Side-chain chemistry of a minibinder against a PHA granule-associated protein

How do you grip a helical surface that is mostly greasy, yet interrupted by polar side chains? That is the problem posed by this site on a bacterial PHA granule-associated protein. A binder has to cover leucines, valines and alanines while accommodating the glutamines among them.

Here is the target: MNMDVIKSFTEQMQGFAAPLTRYNQLLASNIEQLTRLQLASANAYAELGLNQLQAVSKVQDTQSLAALGTVQLETASQLSRQMLDDIQKLSALGQQFKEELDVLTADGIKKSTGKA

And here is our starting minibinder, 94 residues long: GRRLRRRIRRDRRFVRDMKKIVKKAPPKGSLLVRMAARFLLFELELFELLLDIAEKILEKNGGDDDDEDEKKIEKILKIMFFILKFLVFFVSRQ

Backbone model:
Amino acid sequence: MNMDVIKSFTEQMQGFAAPLTRYNQLLASNIEQLTRLQLASANAYAELGLNQLQAVSKVQDTQSLAALGTVQLETASQLSRQMLDDIQKLSALGQQFKEELDVLTADGIKKSTGKA
Amino acid sequence: GRRLRRRIRRDRRFVRDMKKIVKKAPPKGSLLVRMAARFLLFELELFELLLDIAEKILEKNGGDDDDEDEKKIEKILKIMFFILKFLVFFVSRQ
């Protein structure tokens, strides 16, 4: 079999498969970004909870109770920030994915119709 | 003292009601929303524990409304109540 014929066939097959490969790469990238966001969020909540448990273990009197209350107030503020940041990041990721899909779909339609 | 005990009783009712709302919050939400809701339940339970400890310490110490530590605790409870109320509302709308 001639090496030029094999190369030409391979290039044609890659041209038909390229939109599917591009889509799979896009999906994998977005799943990775979402997974990293979820892991970072889980870690942040775990650290907040562990810090609170340490403070609870130290309560003995009115002064240490006030100290625990201060830790709780700081934790509540960090929780609200964590929740808002997560929702904002999730919204941005969803919008990014939608825009990337719209571009890919438009390119796919042009190629499949042959009418550019 | 008397004012702080009254605050503690009000906050217990609030925590009980808010836990019910968060437990009914959407099981169909995104994983991020469900993680936030679960941690908010932990916060509400910890706030309830804080109220329990505060009440026992007040009974032991024979509290006074003018005590500086009691005033500080009361202020913290008020701020915590407001923040938790907002967070429950926010989570329940997701």
């Amino acid at each position: 079999m001639n090496m030029d014929v094999i190369k030409s066939f391979t290039e044609q097959m890659q041209g038909f498969a390229a939109p599917l490969t591009r889509y799979n790469q896009l999906l994998a990238s977005n799943i990775e970004q979402l997974t990293r966001l979820q892991l970072a969020s889980a870690n942040a909540y775990a650290e907040l909870g562990l810090n609170q448990l340490q403070a609870v273990s130290k309560v003995q009197d009115t002064q240490s109770l006030a100290a625990l209350g201060t830790v709780q107030l700081e934790t509540a503020s960090q929780l609200s920030r964590q929740m808002l940041d997560d929702i904002q990041k999730l919204s941005a990721l969803g919008q990014q994915f939608k825009e990337e899909l719209d571009v890919l779909t438009a390119d796919g339609i042009k190629k499949s119709t042959g009418k550019a | 003292g008397r004012r702080l005990r009254r605050r503690i009783r009000r906050d217990r009712r609030f925590v009980r009601d808010m836990k019910k709302i968060v437990k009914k919050a959407p099981p169909k939400g995104s994983l991020l929303v469900r993680m936030a809701a679960r941690f908010l339940l932990f916060e509400l339970e910890l706030f309830e524990l804080l109220l329990d400890i505060a009440e026992k310490i007040l009974e032991k110490n024979g509290g006074d409304d003018d005590d500086e530590d009691e005033k500080k605790i009361e202020k913290i409870l008020k701020i915590m109540f407001f923040i938790l109320k907002f967070l429950v509302f926010f989570v329940s709308r997701q």

Every structure and binding effect we discuss is computed, and none comes from an experiment. The binder meets the target with its second and third helices. We compare each variant with the parent sequence, meaning the best design up to that point.

We begin with V91R. Put simply, it is predicted to make this binder stick less tightly. V91, on the binder's third helix, rests against target M83, whereas arginine finds no lasting partner, and binder A36 also loses touch with M83. A long, charged side chain is probably a poor replacement for valine beside a methionine.

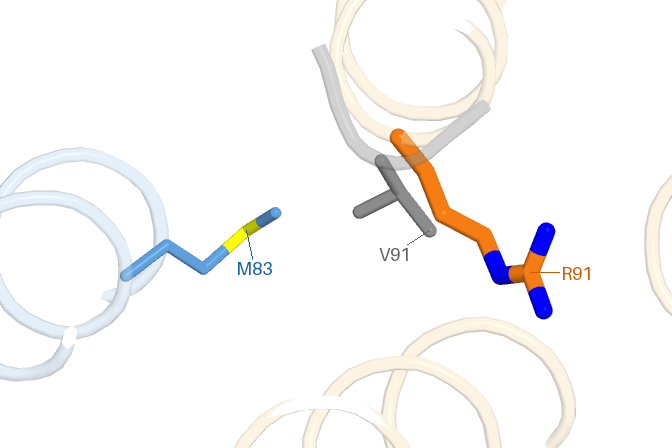
V91R beside target M83, with the old side chain gray, the new one orange and the target blue. The close-ups each come from a single predicted structure, whose polar contacts are dashed; the discussion ignores those that don't recur across predictions.

The E43D variant is predicted to lose a great deal of affinity. E43, on the binder's second helix, makes a hydrogen bond to target Q52. With aspartate, no reliable binding arrangement emerges. Aspartate keeps the charge but is one carbon shorter, so it may hold that charge where it cannot be properly satisfied.

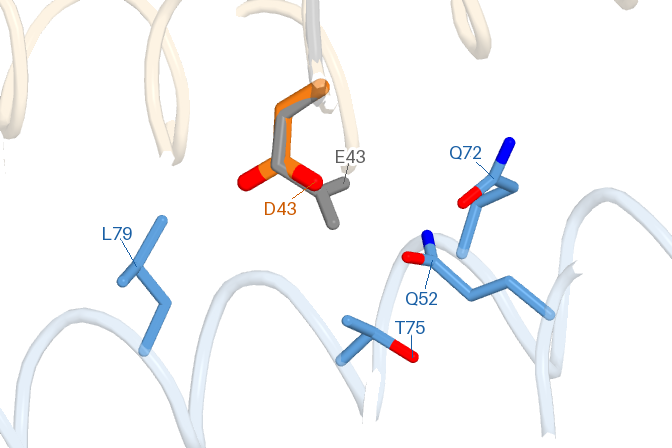
E43D laid onto the parent's pose, with target Q52, Q72, T75 and L79.

The I83L substitution leaves computed affinity about the same. On the third helix, either isomer touches target A76, so moving the branch in the side chain seems to matter little here. The starting design remains our parent sequence.

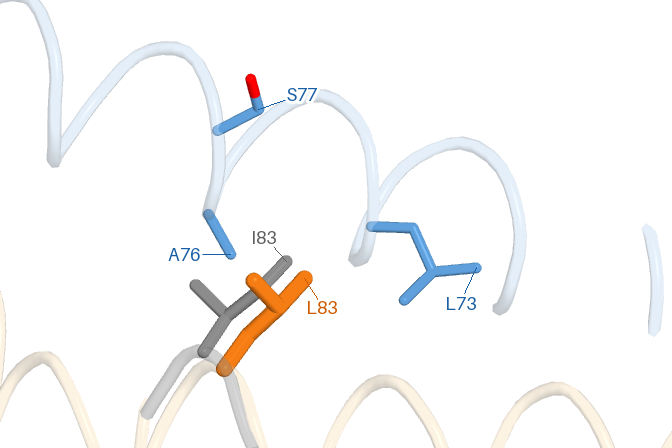
I83L with target L73, A76 and S77.

E43N is predicted to make the binder stick more tightly. Asparagine keeps the hydrogen bond to target Q52. Along the same helix, binder M35, L46 and L49 pick up target S41, L53 and V56 respectively, while A36 and F39 give up some contact.

Asparagine is about as short as aspartate, so length alone cannot explain their different outcomes. A reasonable inference is that a neutral amide pairs with glutamine without the cost of drawing a charge out of water, a cost the longer glutamate may partly avoid. We carry E43N forward.

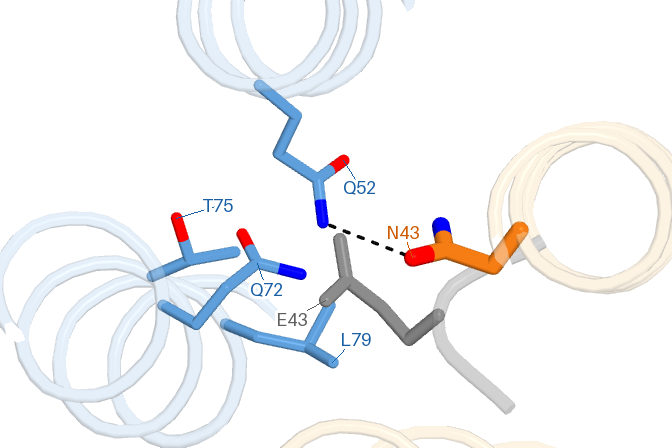
E43N with target Q52, Q72, T75 and L79.

The D69E variant roughly keeps its predicted affinity. In the new parent sequence, D69 on the third helix both touches target T62 and hydrogen-bonds to it. Glutamate retains the contact without the bond, which suggests that this bond contributes little. We stay with aspartate.

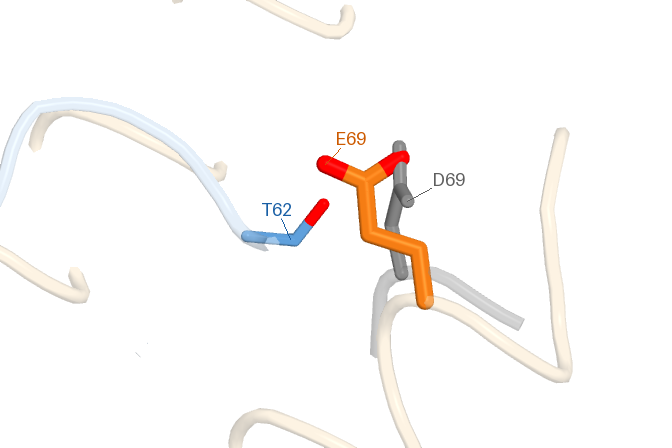
D69E beside target T62.

The I79F substitution boosts predicted affinity for the target. Isoleucine on the third helix lies against target Q72 and L73, while phenylalanine covers G69 and L73. Glycine has no side chain, so it leaves a shallow hollow on a helix, and a flat ring plausibly fills it. Elsewhere, binder A36 regains target M83 and F39 regains T75, although some interactions disappear, including the hydrogen bond from binder D69. I79F joins E43N in the parent sequence.

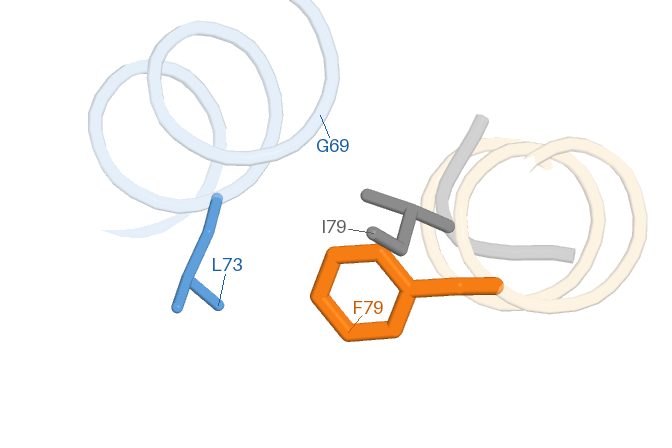
I79F with target G69 and L73, the old binder laid onto the new pose.

With L31V, the binder is expected to stick much as before. Both residues reach target Q38 from the second helix, so the smaller valine apparently suffices. It offers no clear advantage, and leucine stays.

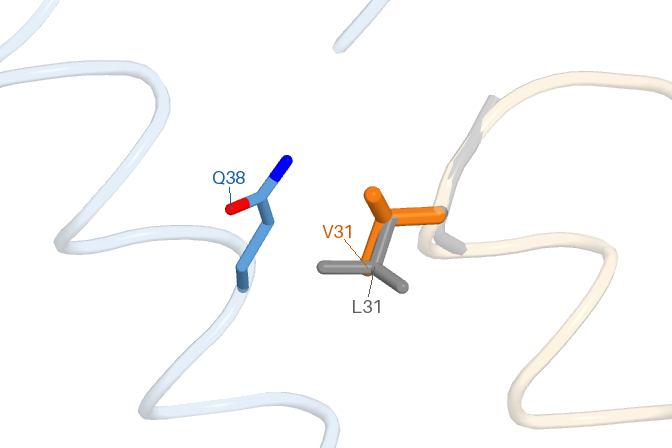
L31V beside target Q38.

The F42I/I83L variant suffers a large loss of predicted affinity. In the parent sequence, F42 on the second helix covers target G49 and L53, and binder I83 now meets target Q72 and L73. The variant yields no trustworthy bound structure. It is tempting to blame the removal of a ring from over a glycine, since I83L was tolerated earlier. But that was in a different parent with different contacts, so F42I is only the likelier suspect.

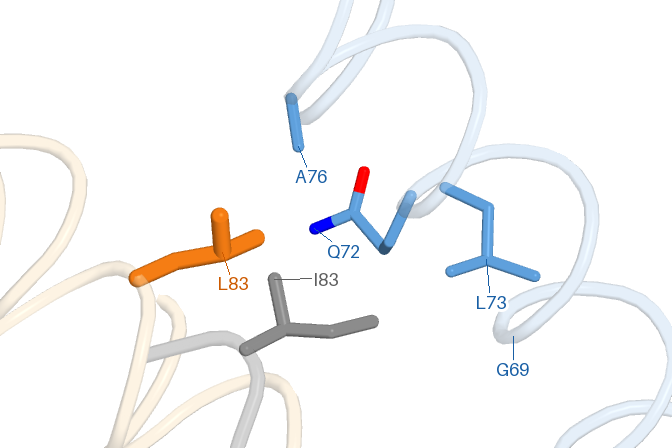
The I83L substitution of this pair, with target G69, Q72, L73 and A76.

The V15A substitution severely compromises computed affinity. This position is on the binder's first helix, and neither valine nor alanine makes sustained contact with the target. Some contacts shift elsewhere, but they do not explain so large an effect. Perhaps valine helps brace the binder's own fold.

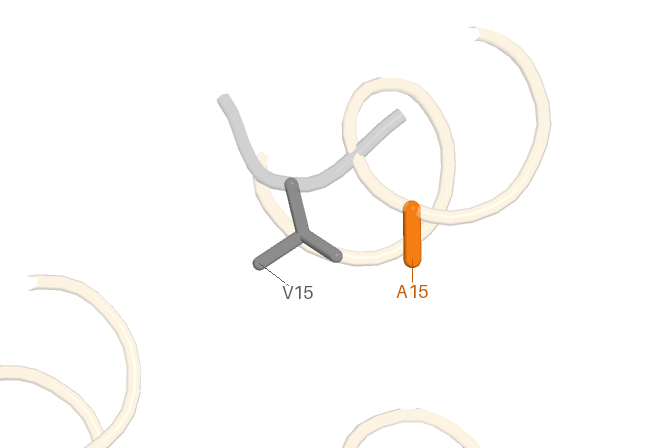
V15A, with no target residue near enough to be drawn.

Put simply, F39L is predicted to make the binder stick far less tightly. From the second helix, F39 nestles among target Y45, L48, T75 and L79, bridging two helical stretches. With leucine, the binder cannot be placed with confidence. Leucine is also hydrophobic, so what it lacks is probably the breadth and reach of the ring.

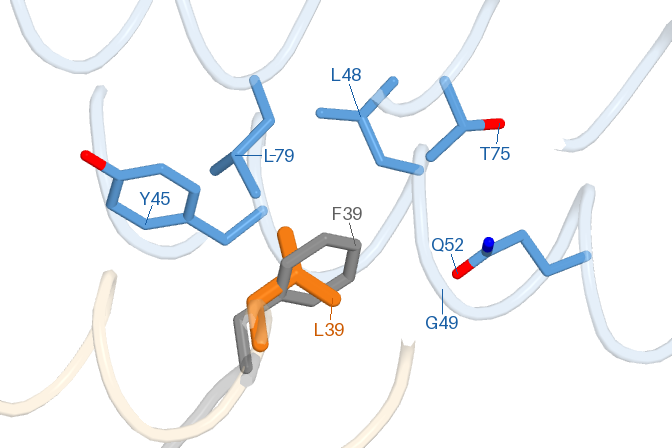
F39L with target Y45, L48, G49, Q52, T75 and L79.

The K72V variant holds on to its modelled affinity. Lysine on the third helix touches target T62, and valine does the same. The positive charge appears dispensable, but removing it brings no evident gain, so we keep lysine.

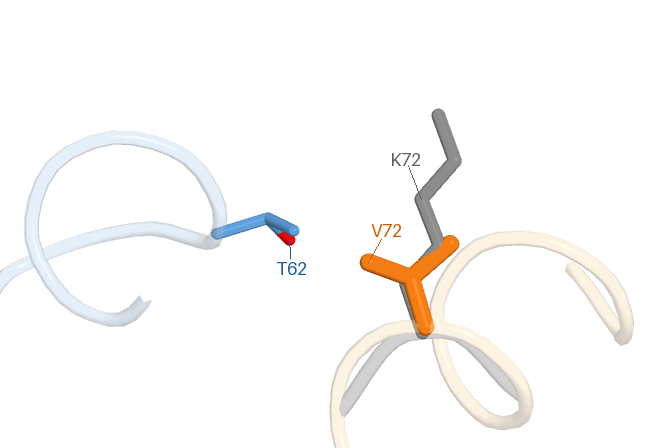
K72V beside target T62.

The K72R substitution also spares predicted affinity. Arginine again meets target T62. With three quite different side chains performing alike, this position seems to ask only for modest contact. The parent sequence is unchanged.

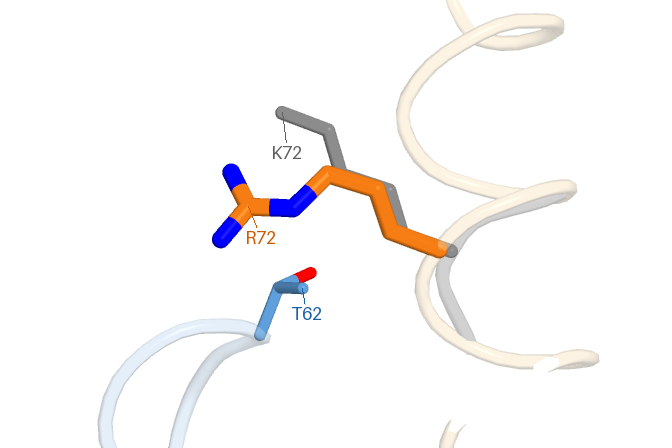
K72R beside target T62.

I73M is expected to loosen the binder's grip drastically. I73, on the third helix, sits against target T62 and L65, and the methionine version has no dependable bound arrangement. Methionine is longer, unbranched and more flexible, and may fit badly where compact isoleucine sits snugly. Notice how differently two neighboring positions can behave.

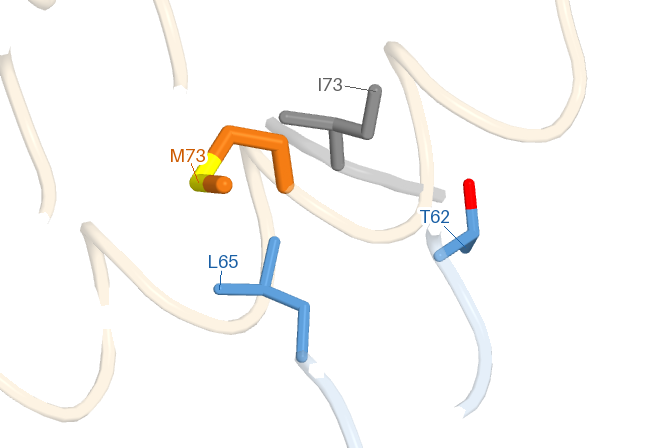
I73M laid onto the parent's pose, with target T62 and L65.

The A36P variant keeps about the same computed affinity. Alanine on the second helix touches target M83, and proline touches both M83 and Y45, while binder M35 loses target Q38 and L87 loses L79. Proline usually strains a helix, so I would be cautious about generalizing from this tolerance. Alanine stays.

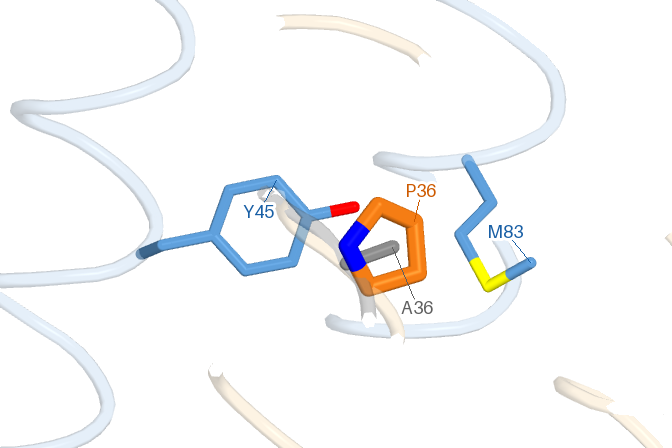
A36P with target Y45 and M83.

The M35F substitution has little effect on predicted affinity. Methionine, also on the second helix, already spans target Q38, A42 and Y45. Phenylalanine adds S41, but touching more of the target does not automatically help, and the substitution is not carried forward.

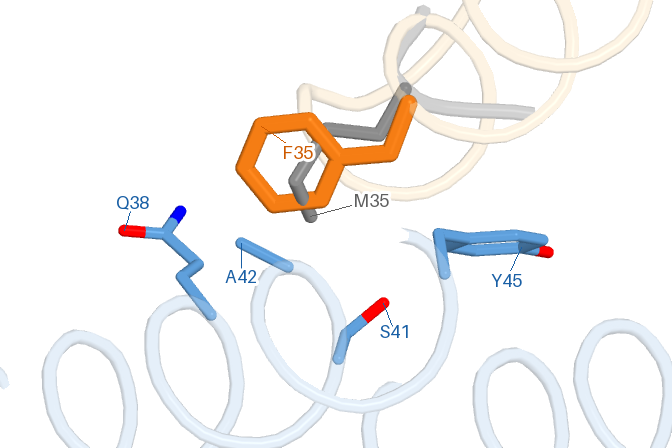
M35F with target Q38, S41, A42 and Y45.

Together, F39L/L50M are predicted to make the binder stick far less tightly. Leucine at 39 retains target Y45 and L79 but no longer reaches L48 or T75. Further along the second helix, methionine at 50 keeps target L65 and L68 and adds G69 and Q72. Since F39L was very damaging by itself, the missing ring is the likely cause, and methionine's wider reach does not make up for it.

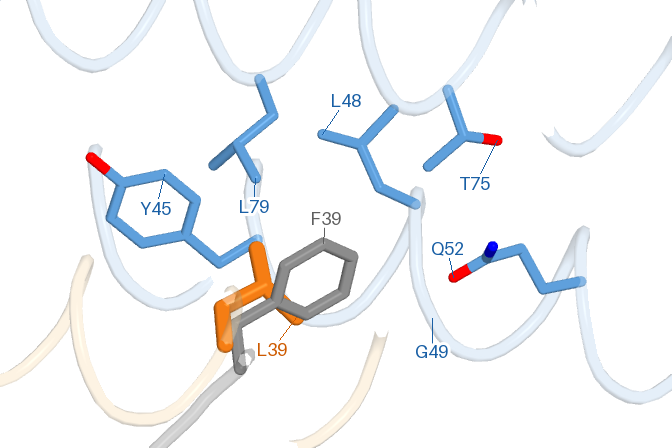
The F39L substitution of this pair, with target Y45, L48, G49, Q52, T75 and L79.

The L50I/F90E variant gains predicted affinity. At binder position 50, isoleucine keeps target L68 and trades L65 for V56. Near the end of the third helix, F90 touched target S80, M83 and L84, whereas glutamate touches only M83. Binder M35 also picks up target S41. Isoleucine may fit its hydrophobic neighbors better, and glutamate may suit the edge of the interface, where its charge can face water. We cannot apportion the credit, and both enter the parent sequence.

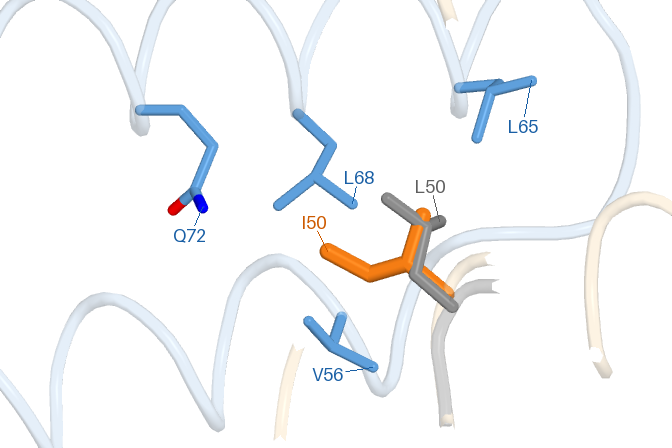
The L50I substitution of this pair, with target V56, L65, L68 and Q72.

The F79A/E90F pair sharply compromises modelled affinity. Alanine at binder position 79 touches target Q72 and L73 but leaves G69, while the restored phenylalanine at 90 meets target M83 and I87. The third helix gains some contacts, but on the second, L32, A36 and F39 lose target L37, M83 and T75 respectively. Losing the ring at 79 is a plausible cause, given its earlier benefit, although the reversal at 90 may contribute too. Neither is kept.

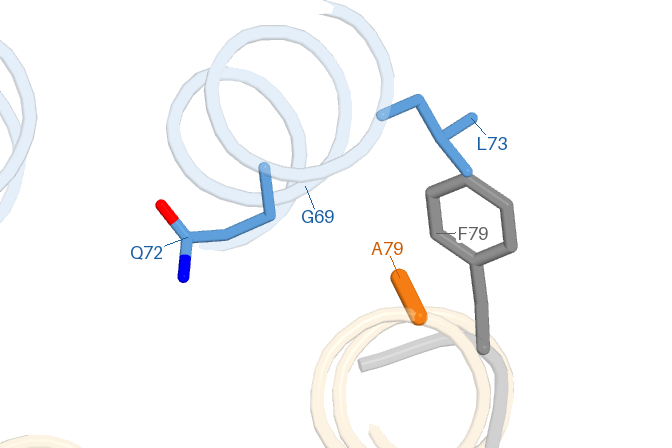
The F79A substitution of this pair, with target G69, Q72 and L73, the old binder laid onto the new pose.

Our best design is therefore E43N/L50I/I79F/F90E. It is predicted to bind far better than the starting design, and its interface is modelled with confidence.

Here is its sequence: GRRLRRRIRRDRRFVRDMKKIVKKAPPKGSLLVRMAARFLLFNLELFELILDIAEKILEKNGGDDDDEDEKKIEKILKFMFFILKFLVFEVSRQ

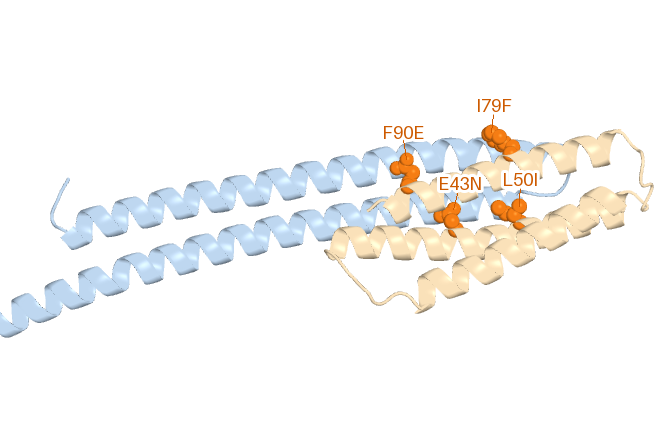
The whole final complex, with the target pale blue, the binder pale orange and the side chains of E43N/L50I/I79F/F90E as orange spheres.

So what does this target want? The predictions favor a long hydrophobic face built from two helices. Binder L32, M35, L46, I50, I76, M80 and L87 supply much of its contact. Within that face, the predictions favor an aromatic ring at 39, among target Y45, L48, T75 and L79, and another at 79, over target G69 and L73. The ring at 42, over target G49, probably matters as well. They also favor a branched isoleucine at binder position 73 and a neutral amide at 43 to pair with target Q52. Isoleucine at 50 and glutamate at 90 are supported as a pair.

Binder positions 31, 35, 36, 69 and 72 tolerate the alternatives tried, with no clear predicted gain. The computations argue against shrinking the rings at 39 and 79, and against aspartate at 43, methionine at 73 or arginine at 91. They also favor keeping binder V15, which seems to matter even though it lies away from the interface.